Biochemist: The target is a small CPxCG-related zinc finger protein from Halobaculum.

Target sequence: MPTCPHCEVDLVVFAVPESLREHAPDGAAAAAICPRCLRVTAADANGVNAGADTDAAFGRVDDAFPRGEGGVAFALLLGKLPKLTLEKPSIAELRERAESAGVDVALTLDRLVGADVEPHFELDRRVSQLDSLLG

Starting minibinder sequence: SEAELARYRDDPRAFKRWLVRRLGAEEFRRVLNDPTYREILLDDLEEVLREFGGKGADEAAIRAEIESR

Computed backbone of the complex, before any changes:
Amino acid sequence: MPTCPHCEVDLVVFAVPESLREHAPDGAAAAAICPRCLRVTAADANGVNAGADTDAAFGRVDDAFPRGEGGVAFALLLGKLPKLTLEKPSIAELRERAESAGVDVALTLDRLVGADVEPHFELDRRVSQLDSLLG
Amino acid sequence: SEAELARYRDDPRAFKRWLVRRLGAEEFRRVLNDPTYREILLDDLEEVLREFGGKGADEAAIRAEIESR
Repeated sequence: MPTCPHCEVDLVVFAVPESLREHAPDGAAAAAICPRCLRVTAADANGVNAGADTDAAFGRVDDAFPRGEGGVAFALLLGKLPKLTLEKPSIAELRERAESAGVDVALTLDRLVGADVEPHFELDRRVSQLDSLLG
Repeated sequence: SEAELARYRDDPRAFKRWLVRRLGAEEFRRVLNDPTYREILLDDLEEVLREFGGKGADEAAIRAEIESR
């Protein structure tokens, strides 16, 4: 079971579909998000759960965390927010993909700012900057 | 990558050239002309340097090179 080296909790490991793989850390077929600090890293695709198991695991981050491919796109977007300007084209595409899957990205980010998480970066600041940059 | 970032650690001009390639000329020009956009980029670069393990002197030199524009 991979764990977050900073928080010492089990990571949420998820498969990255081919259509989103260019946005994944290192272009990997799987990624992981820490449910406490929200770090997103490349993960080993061996034994990666899919479907309902992945949806339940996203709930470990927050009950309102998006599910399905919208959840994957949203998780990848979160991983890029610490480098917002540098990742702007990728963030814009991920936002579109998540919204196409039914995710209200702005509302979900606002909820996550108030959630019981300890982000490794200033999430509220980056959410405000994203609104200014793309909005 | 981390290996590529390590190579640029001691050469701020190489880092600036990398940044121009990463953003493109249009976006880099926006960095030079828009203080709000520049602030966001500097926050990004602080994150990159933290991952890179950059020293304070390296960070200060890169910030000074960008801000001198």

Every structure and every verdict on binding here comes from computation, with no experimental measurement behind it.

What happens with A25P in the binder?

Structural biologist: It scores about level with the starting design. Position 25 lies in the binder's third helix, and neither alanine nor proline keeps up any contact with the target. Proline restricts the backbone and often disrupts a helix, but this spot appears to tolerate it. The starting sequence remains the working design.

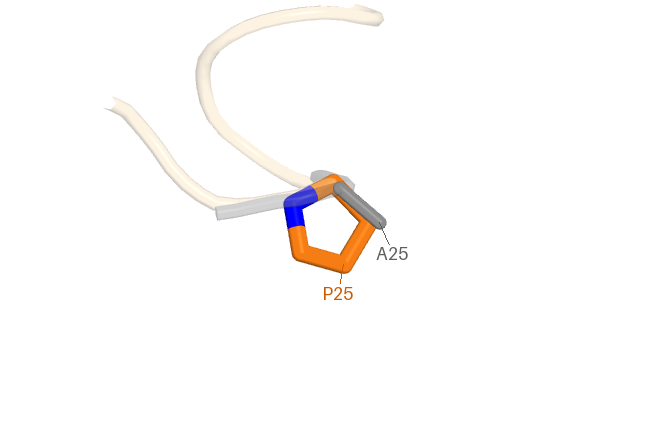
The binder's A25P swap, with the old side chain gray and the new one orange; target residues, blue in close-ups, are too distant to be drawn here. Here and below, any dashes link polar atoms that lie close in one sampled model; the text counts only contacts that most of the models share.

Biochemist: How about L41T, in the binder's fourth helix?

Structural biologist: The modelled interaction gets much weaker. Binder L41 rests against target T85 and L86, and with threonine there the binder cannot be placed reliably. Threonine is shorter, branches near the backbone and carries a hydroxyl, so it probably fails to cover the nonpolar surface that leucine reaches.

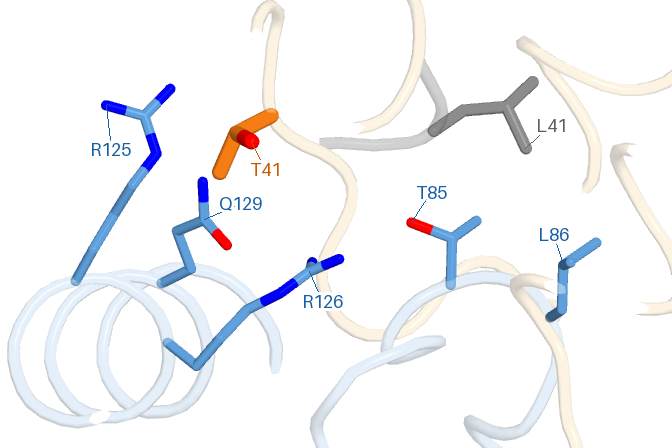
L41T laid onto the earlier design's pose, with target T85, L86, R125, R126 and Q129.

Biochemist: What does D44E do, one turn along that helix?

Structural biologist: It is predicted to destabilize the complex. Binder D44 nestles against the target stretch from K83 to L86. It hydrogen bonds to the backbone of target L84, T85 and L86 and to the T85 side chain, and forms a salt bridge with target R126. The glutamate design has no dependable pose, so its contacts are unknown. Keeping the negative charge is evidently not enough, and where that charge sits may matter.

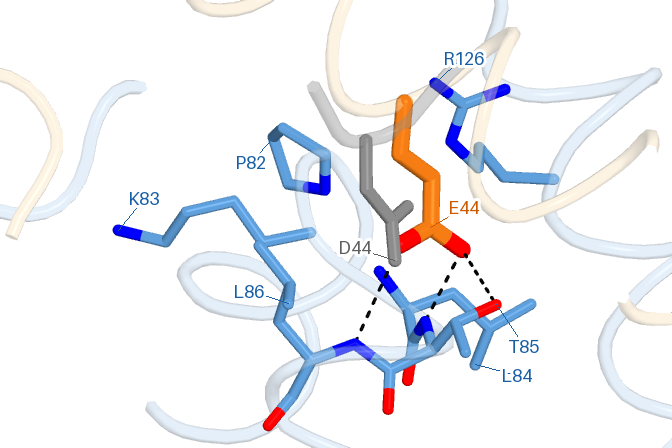
D44E beside target P82 through L86 and R126.

Biochemist: And an aspartate at binder position 41, L41D?

Structural biologist: That design scores far below the working design. The leucine that lay against target T85 and L86 is gone, and no convincing arrangement of the complex emerges. A likely reason is that burying a carboxylate beside a target leucine means stripping away its water with little in return.

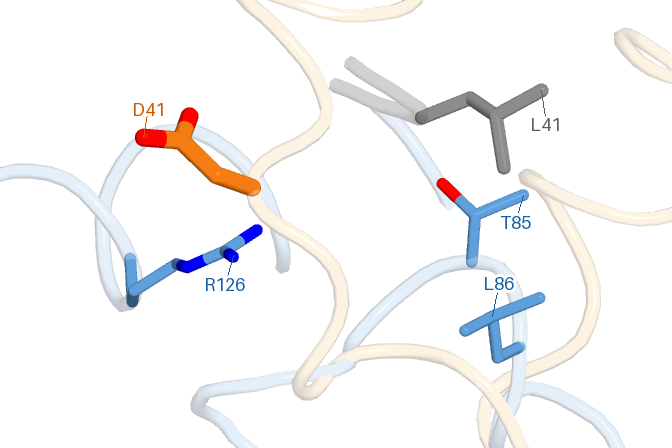
L41D superimposed on the earlier design's pose, near target T85, L86 and R126.

Biochemist: How does D44Q compare?

Structural biologist: The modelled interaction is essentially unchanged, so the working design keeps D44. Glutamine still lies against target K83, L84 and T85, and hydrogen bonds to the L84 and T85 backbone and the T85 side chain. It gives up the contacts with target L86 and the salt bridge to R126.

The neighbours adjust as well. Binder D43 picks up a salt bridge to target R126, binder Y37 reaches target K88, binder I40 trades target L84 for L133, and binder V48 leaves target K83. These gains and losses may cancel. Since glutamine is about as long as glutamate, length alone cannot explain the D44E result.

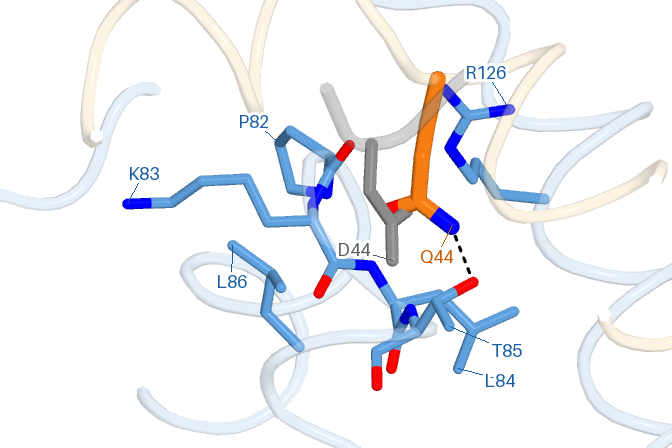
D44Q with the target's P82 through L86 segment and R126.

Biochemist: What about E39F, also in the fourth helix?

Structural biologist: The modelled interaction gets weaker. Binder E39 only grazes target R125, and the phenylalanine design has no trustworthy pose, so direct contacts explain little. The acid may offer a longer-range attraction to the target's arginines that an aromatic ring cannot match.

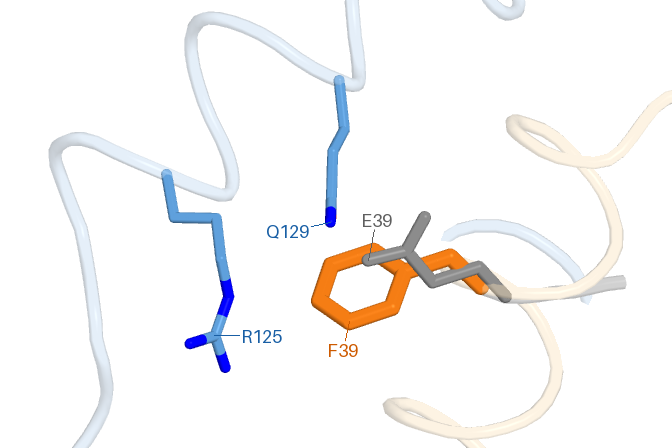
E39F near target R125 and Q129.

Biochemist: How does the pair I40F/S68A fare?

Structural biologist: It scores below the working design. Binder I40, in the fourth helix, fits against target L84 and Q129, while binder S68 sits in the terminal loop with no lasting target contact. The new design's placement is uncertain. A ring might crowd the space that suits isoleucine, but with both swaps made together, neither can be blamed alone.

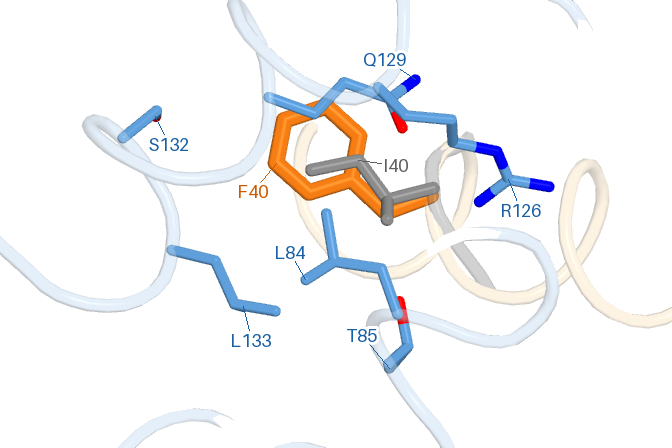
I40F among target L84, T85, R126, Q129, S132 and L133.

Biochemist: What is the prediction for L45F?

Structural biologist: The swap is expected to destabilize the complex. Binder L45, in the fourth helix, just brushes target L86, and the phenylalanine version yields no reliable model of the interface. So slight a contact hardly explains the result. The larger ring could disturb the binder's own packing or the interface residues nearby.

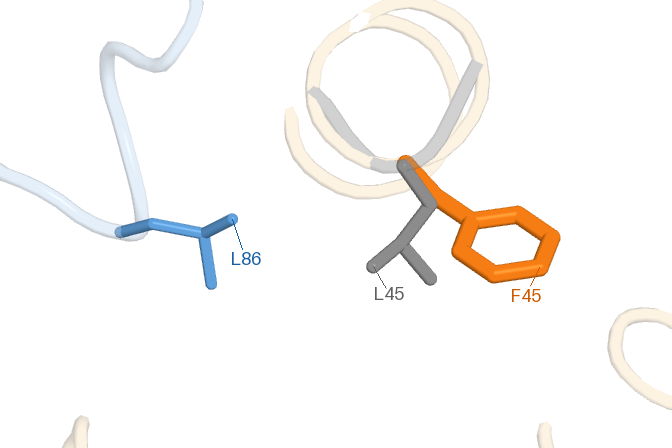
L45F next to target L86.

Biochemist: Where does L41Q land?

Structural biologist: Far below the working design. Glutamine has enough reach to span the gap that leucine fills beside target T85 and L86, yet the binder finds no well-defined position. That suggests the site needs a nonpolar surface as well as length.

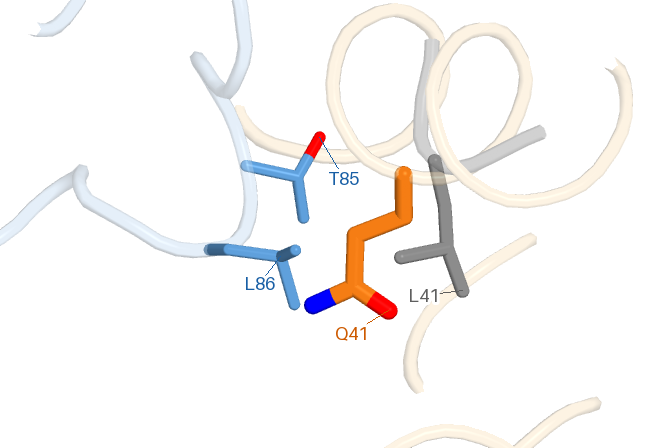
L41Q overlaid on the earlier design's pose, with target T85 and L86.

Biochemist: And tryptophan at binder position 44, D44W?

Structural biologist: It is predicted to destabilize the complex severely. The compact aspartate accepts hydrogen bonds from the target backbone at L84 through L86 and pairs with target R126. A bulky indole can do neither and probably does not fit, although the predicted pose is too uncertain to show a clash.

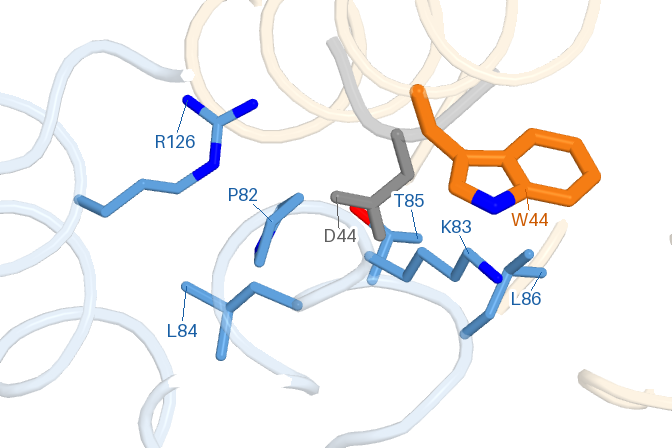
D44W alongside target P82 through L86 and R126.

Biochemist: What comes of L41N?

Structural biologist: The modelled interaction becomes far weaker, and there is no credible pose to inspect. Asparagine branches much as leucine does, but would offer target T85 and L86 a polar amide. Threonine, aspartate, glutamine and asparagine all carry a large penalty here, which points to the hydrophobic character of binder L41 as the important feature.

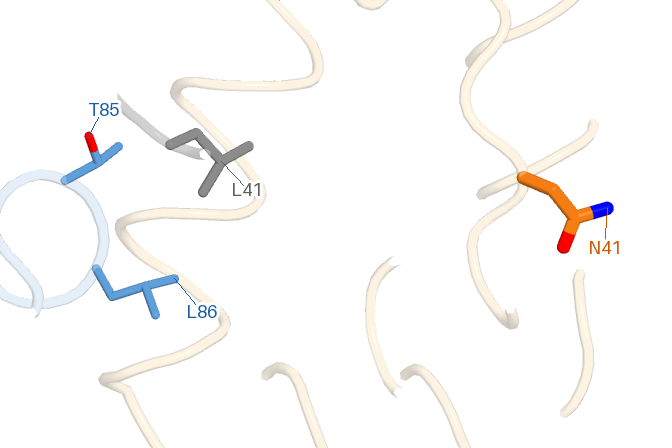
L41N placed on the earlier design's pose, beside target T85 and L86.

Biochemist: What if the design carries E39F/D44N?

Structural biologist: It scores far below the working design. The binder loses both the acid near target R125 and the one that engages the target's L84 to L86 backbone and R126, and no new contacts can be assigned with confidence. The drop exceeds that of E39F alone, suggesting that D44N adds a cost in this setting. Its effect by itself is unknown, and D44Q shows that a neutral side chain can be tolerated there.

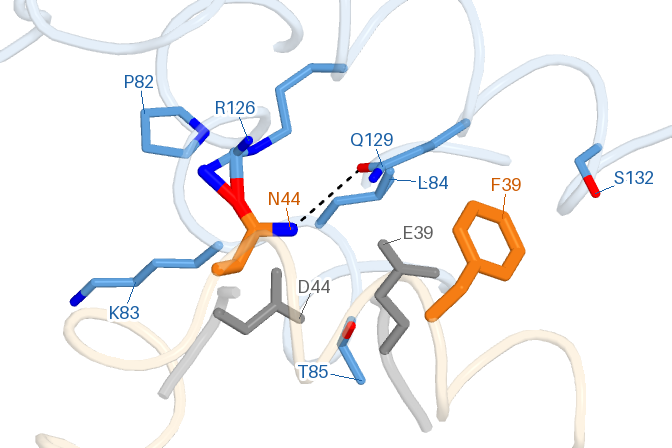
E39F/D44N with target P82 through T85, R126, Q129 and S132.

Biochemist: In the binder's second helix, what does R22N do?

Structural biologist: It weakens the modelled interaction. Binder R22 lies along target L86, hydrogen bonds to its backbone and forms a salt bridge with target E87. The asparagine design cannot be positioned with any certainty, but a short, neutral side chain would presumably lack both the reach and the charge for that role.

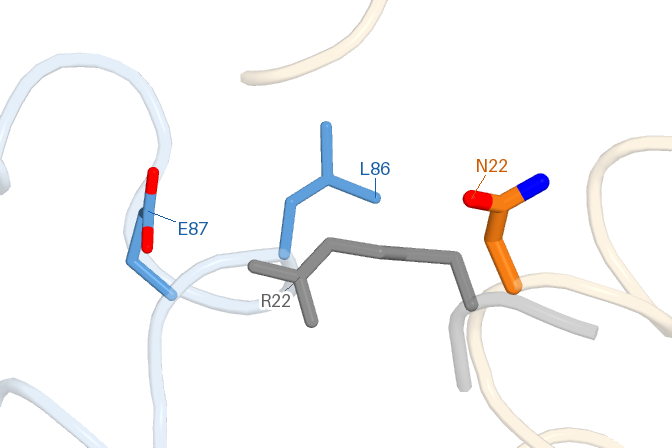
R22N near target L86 and E87.

Biochemist: How does A25E turn out?

Structural biologist: The modelled interaction gets stronger, and A25E joins the working design. Like alanine, glutamate at this third-helix position has no persistent contact with the target. The only contact change noted is that binder D44 loses its hydrogen bond to the target T85 side chain, so the contacts do not explain the gain. An effect on the binder's helix or its overall charge is possible.

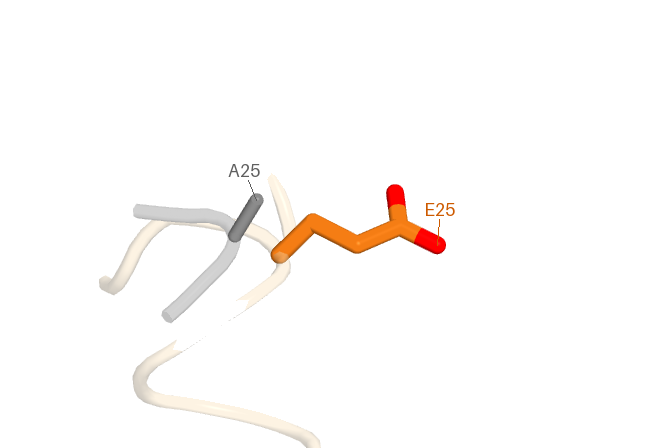
A25E, with no target residue near enough to be drawn.

Biochemist: On that background, what about Y37K?

Structural biologist: It is predicted to stabilize the complex, and is carried forward along with A25E. Just before the swap, binder Y37, in the fourth helix, touches target L133 and hydrogen bonds to the backbone of target S132. Lysine drops that bond but keeps the L133 contact, presumably through its hydrocarbon stem, and binder I40 now meets target L133 too. The slimmer, more flexible side chain may let this end of the helix settle better against the target.

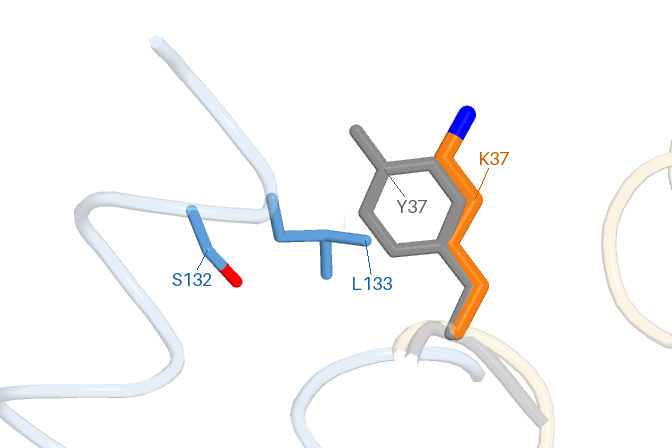
Y37K beside target S132 and L133.

Biochemist: What is the effect of L45V/E67L?

Structural biologist: The pair scores above the working design, so both swaps are added to A25E/Y37K. Valine at binder position 45 gives up leucine's glancing contact with target L86. Position 67, in the binder's fifth helix, holds no regular target contact before or after. No new contact accounts for the improvement, and neither swap can take the credit alone. A preference for less bulk at position 45 would fit the L45F result, but so would a benefit that comes entirely from E67L.

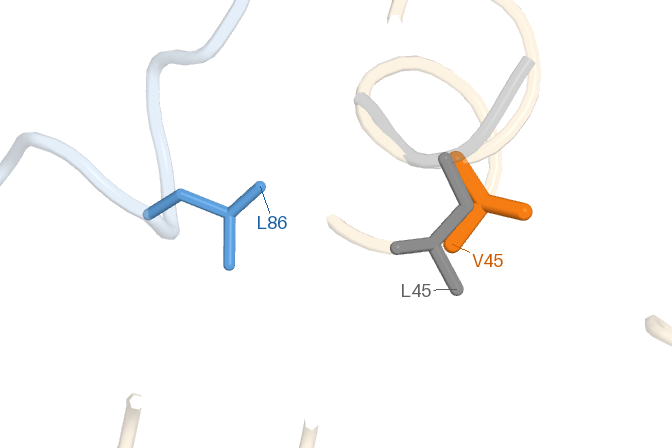
L45V with target L86.

Biochemist: What does E39T do to this design?

Structural biologist: It makes no appreciable difference to the modelled interaction, and E39 stays. In the current working design, binder E39 forms a salt bridge with target R125, which threonine only skims. Binder D43 also loses a backbone hydrogen bond with target R126. The salt bridge therefore seems dispensable here. The earlier E39F penalty may owe more to the ring than to the lost charge, although the two swaps sit in different backgrounds.

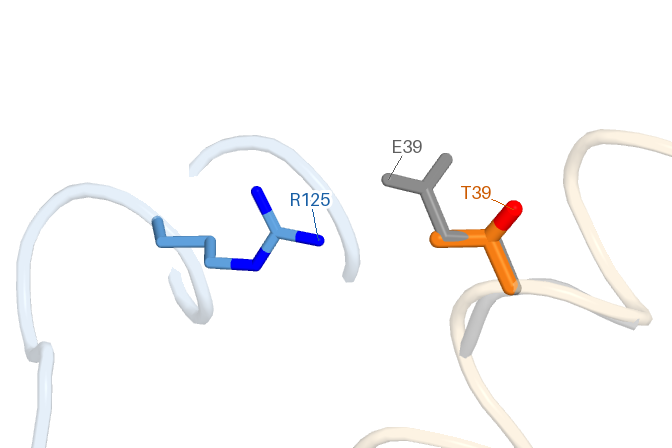
E39T next to target R125.

Biochemist: And T36K, in the same helix?

Structural biologist: It scores about the same as the working design and is not kept. Binder T36 lightly touches target S132, while lysine finds no consistent partner. The backbone hydrogen bond between binder D43 and target R126 disappears here too. Position 36 appears to lie at the rim of the interface, where it contributes little.

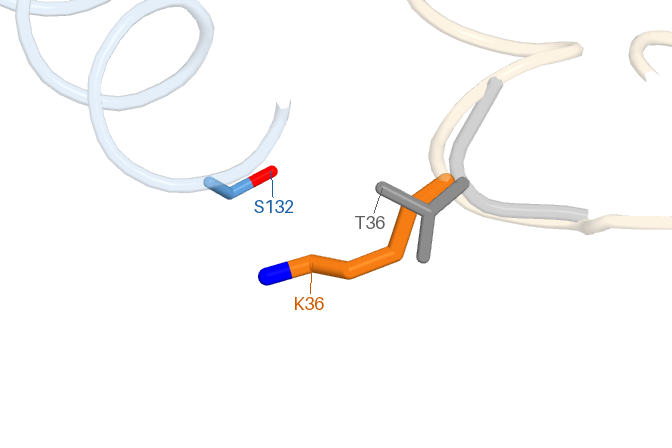
T36K near target S132.

Biochemist: How does D44T/A57Q come out?

Structural biologist: The modelled interaction gets weaker, so the working design stands. Threonine at binder position 44 touches target K83, T85 and L86, and hydrogen bonds to the L84 and T85 backbone and the T85 side chain. It lacks aspartate's packing against target L84, its hydrogen bond to the L86 backbone and its salt bridge with R126.

Elsewhere, binder L41 gains a backbone hydrogen bond with target T85, but binder R22 loses its salt bridge to target E87. Position 57, in a binder loop, has no sustained target contact either way. The thinner polar network makes D44T the likelier cause, though A57Q cannot be excluded.

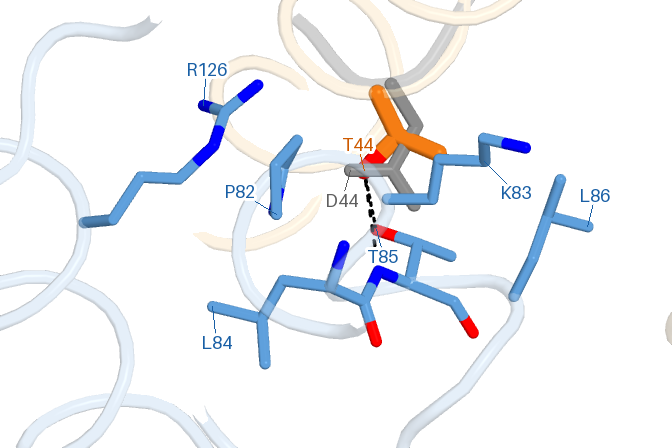
D44T against target P82 through L86 and R126.

Biochemist: Which design is best overall?

Structural biologist: The one carrying A25E/Y37K/L45V/E67L. It scores far above the starting design, and its interface is predicted with confidence.

Final sequence: SEAELARYRDDPRAFKRWLVRRLGEEEFRRVLNDPTKREILLDDVEEVLREFGGKGADEAAIRAEILSR

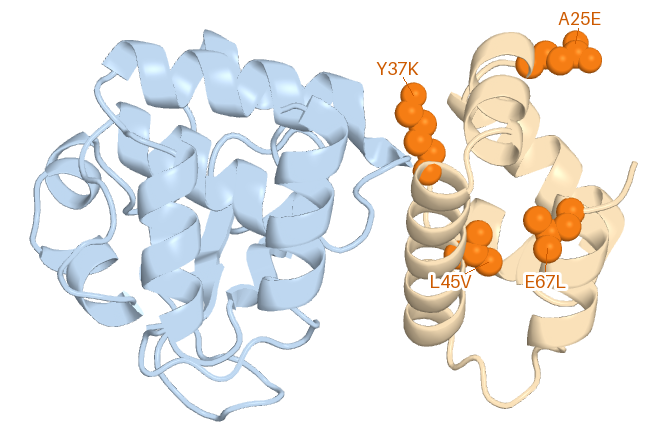
The whole final complex, with the target pale blue, the binder pale orange and the side chains that differ from the start as orange spheres.

Biochemist: So what does this target want from a binder?

Structural biologist: The predictions favor a binder that meets the target's K83 to L86 stretch with both nonpolar packing and hydrogen bonds to the backbone. That means a hydrophobic leucine at binder position 41 against target T85, with binder L23 covering target T85 and L86. At binder position 44 they favor aspartate, which bonds to the target backbone and pairs with target R126. Glutamine is the only replacement tried that holds level. At binder position 22, a long, positive arginine reaches both target L86 and E87.

Around that centre, binder I40 fits against target L84 and Q129, and lysine is preferred to tyrosine at binder position 37, beside target L133. Binder D43 and E51 pair with target R125 and K83 respectively, and binder E47 and V48 lie against the target's P82 and K83 loop, though no swap tests these positions.

The predictions go most strongly against polar side chains at binder position 41 and tryptophan at 44. They also disfavor glutamate at 44, asparagine at 22 and phenylalanine at 39 or 45, as well as the paired swaps containing I40F, D44N or D44T. What they favor is keeping the central residues and adjusting the rim and positions away from the target, even where no new contact explains the gain.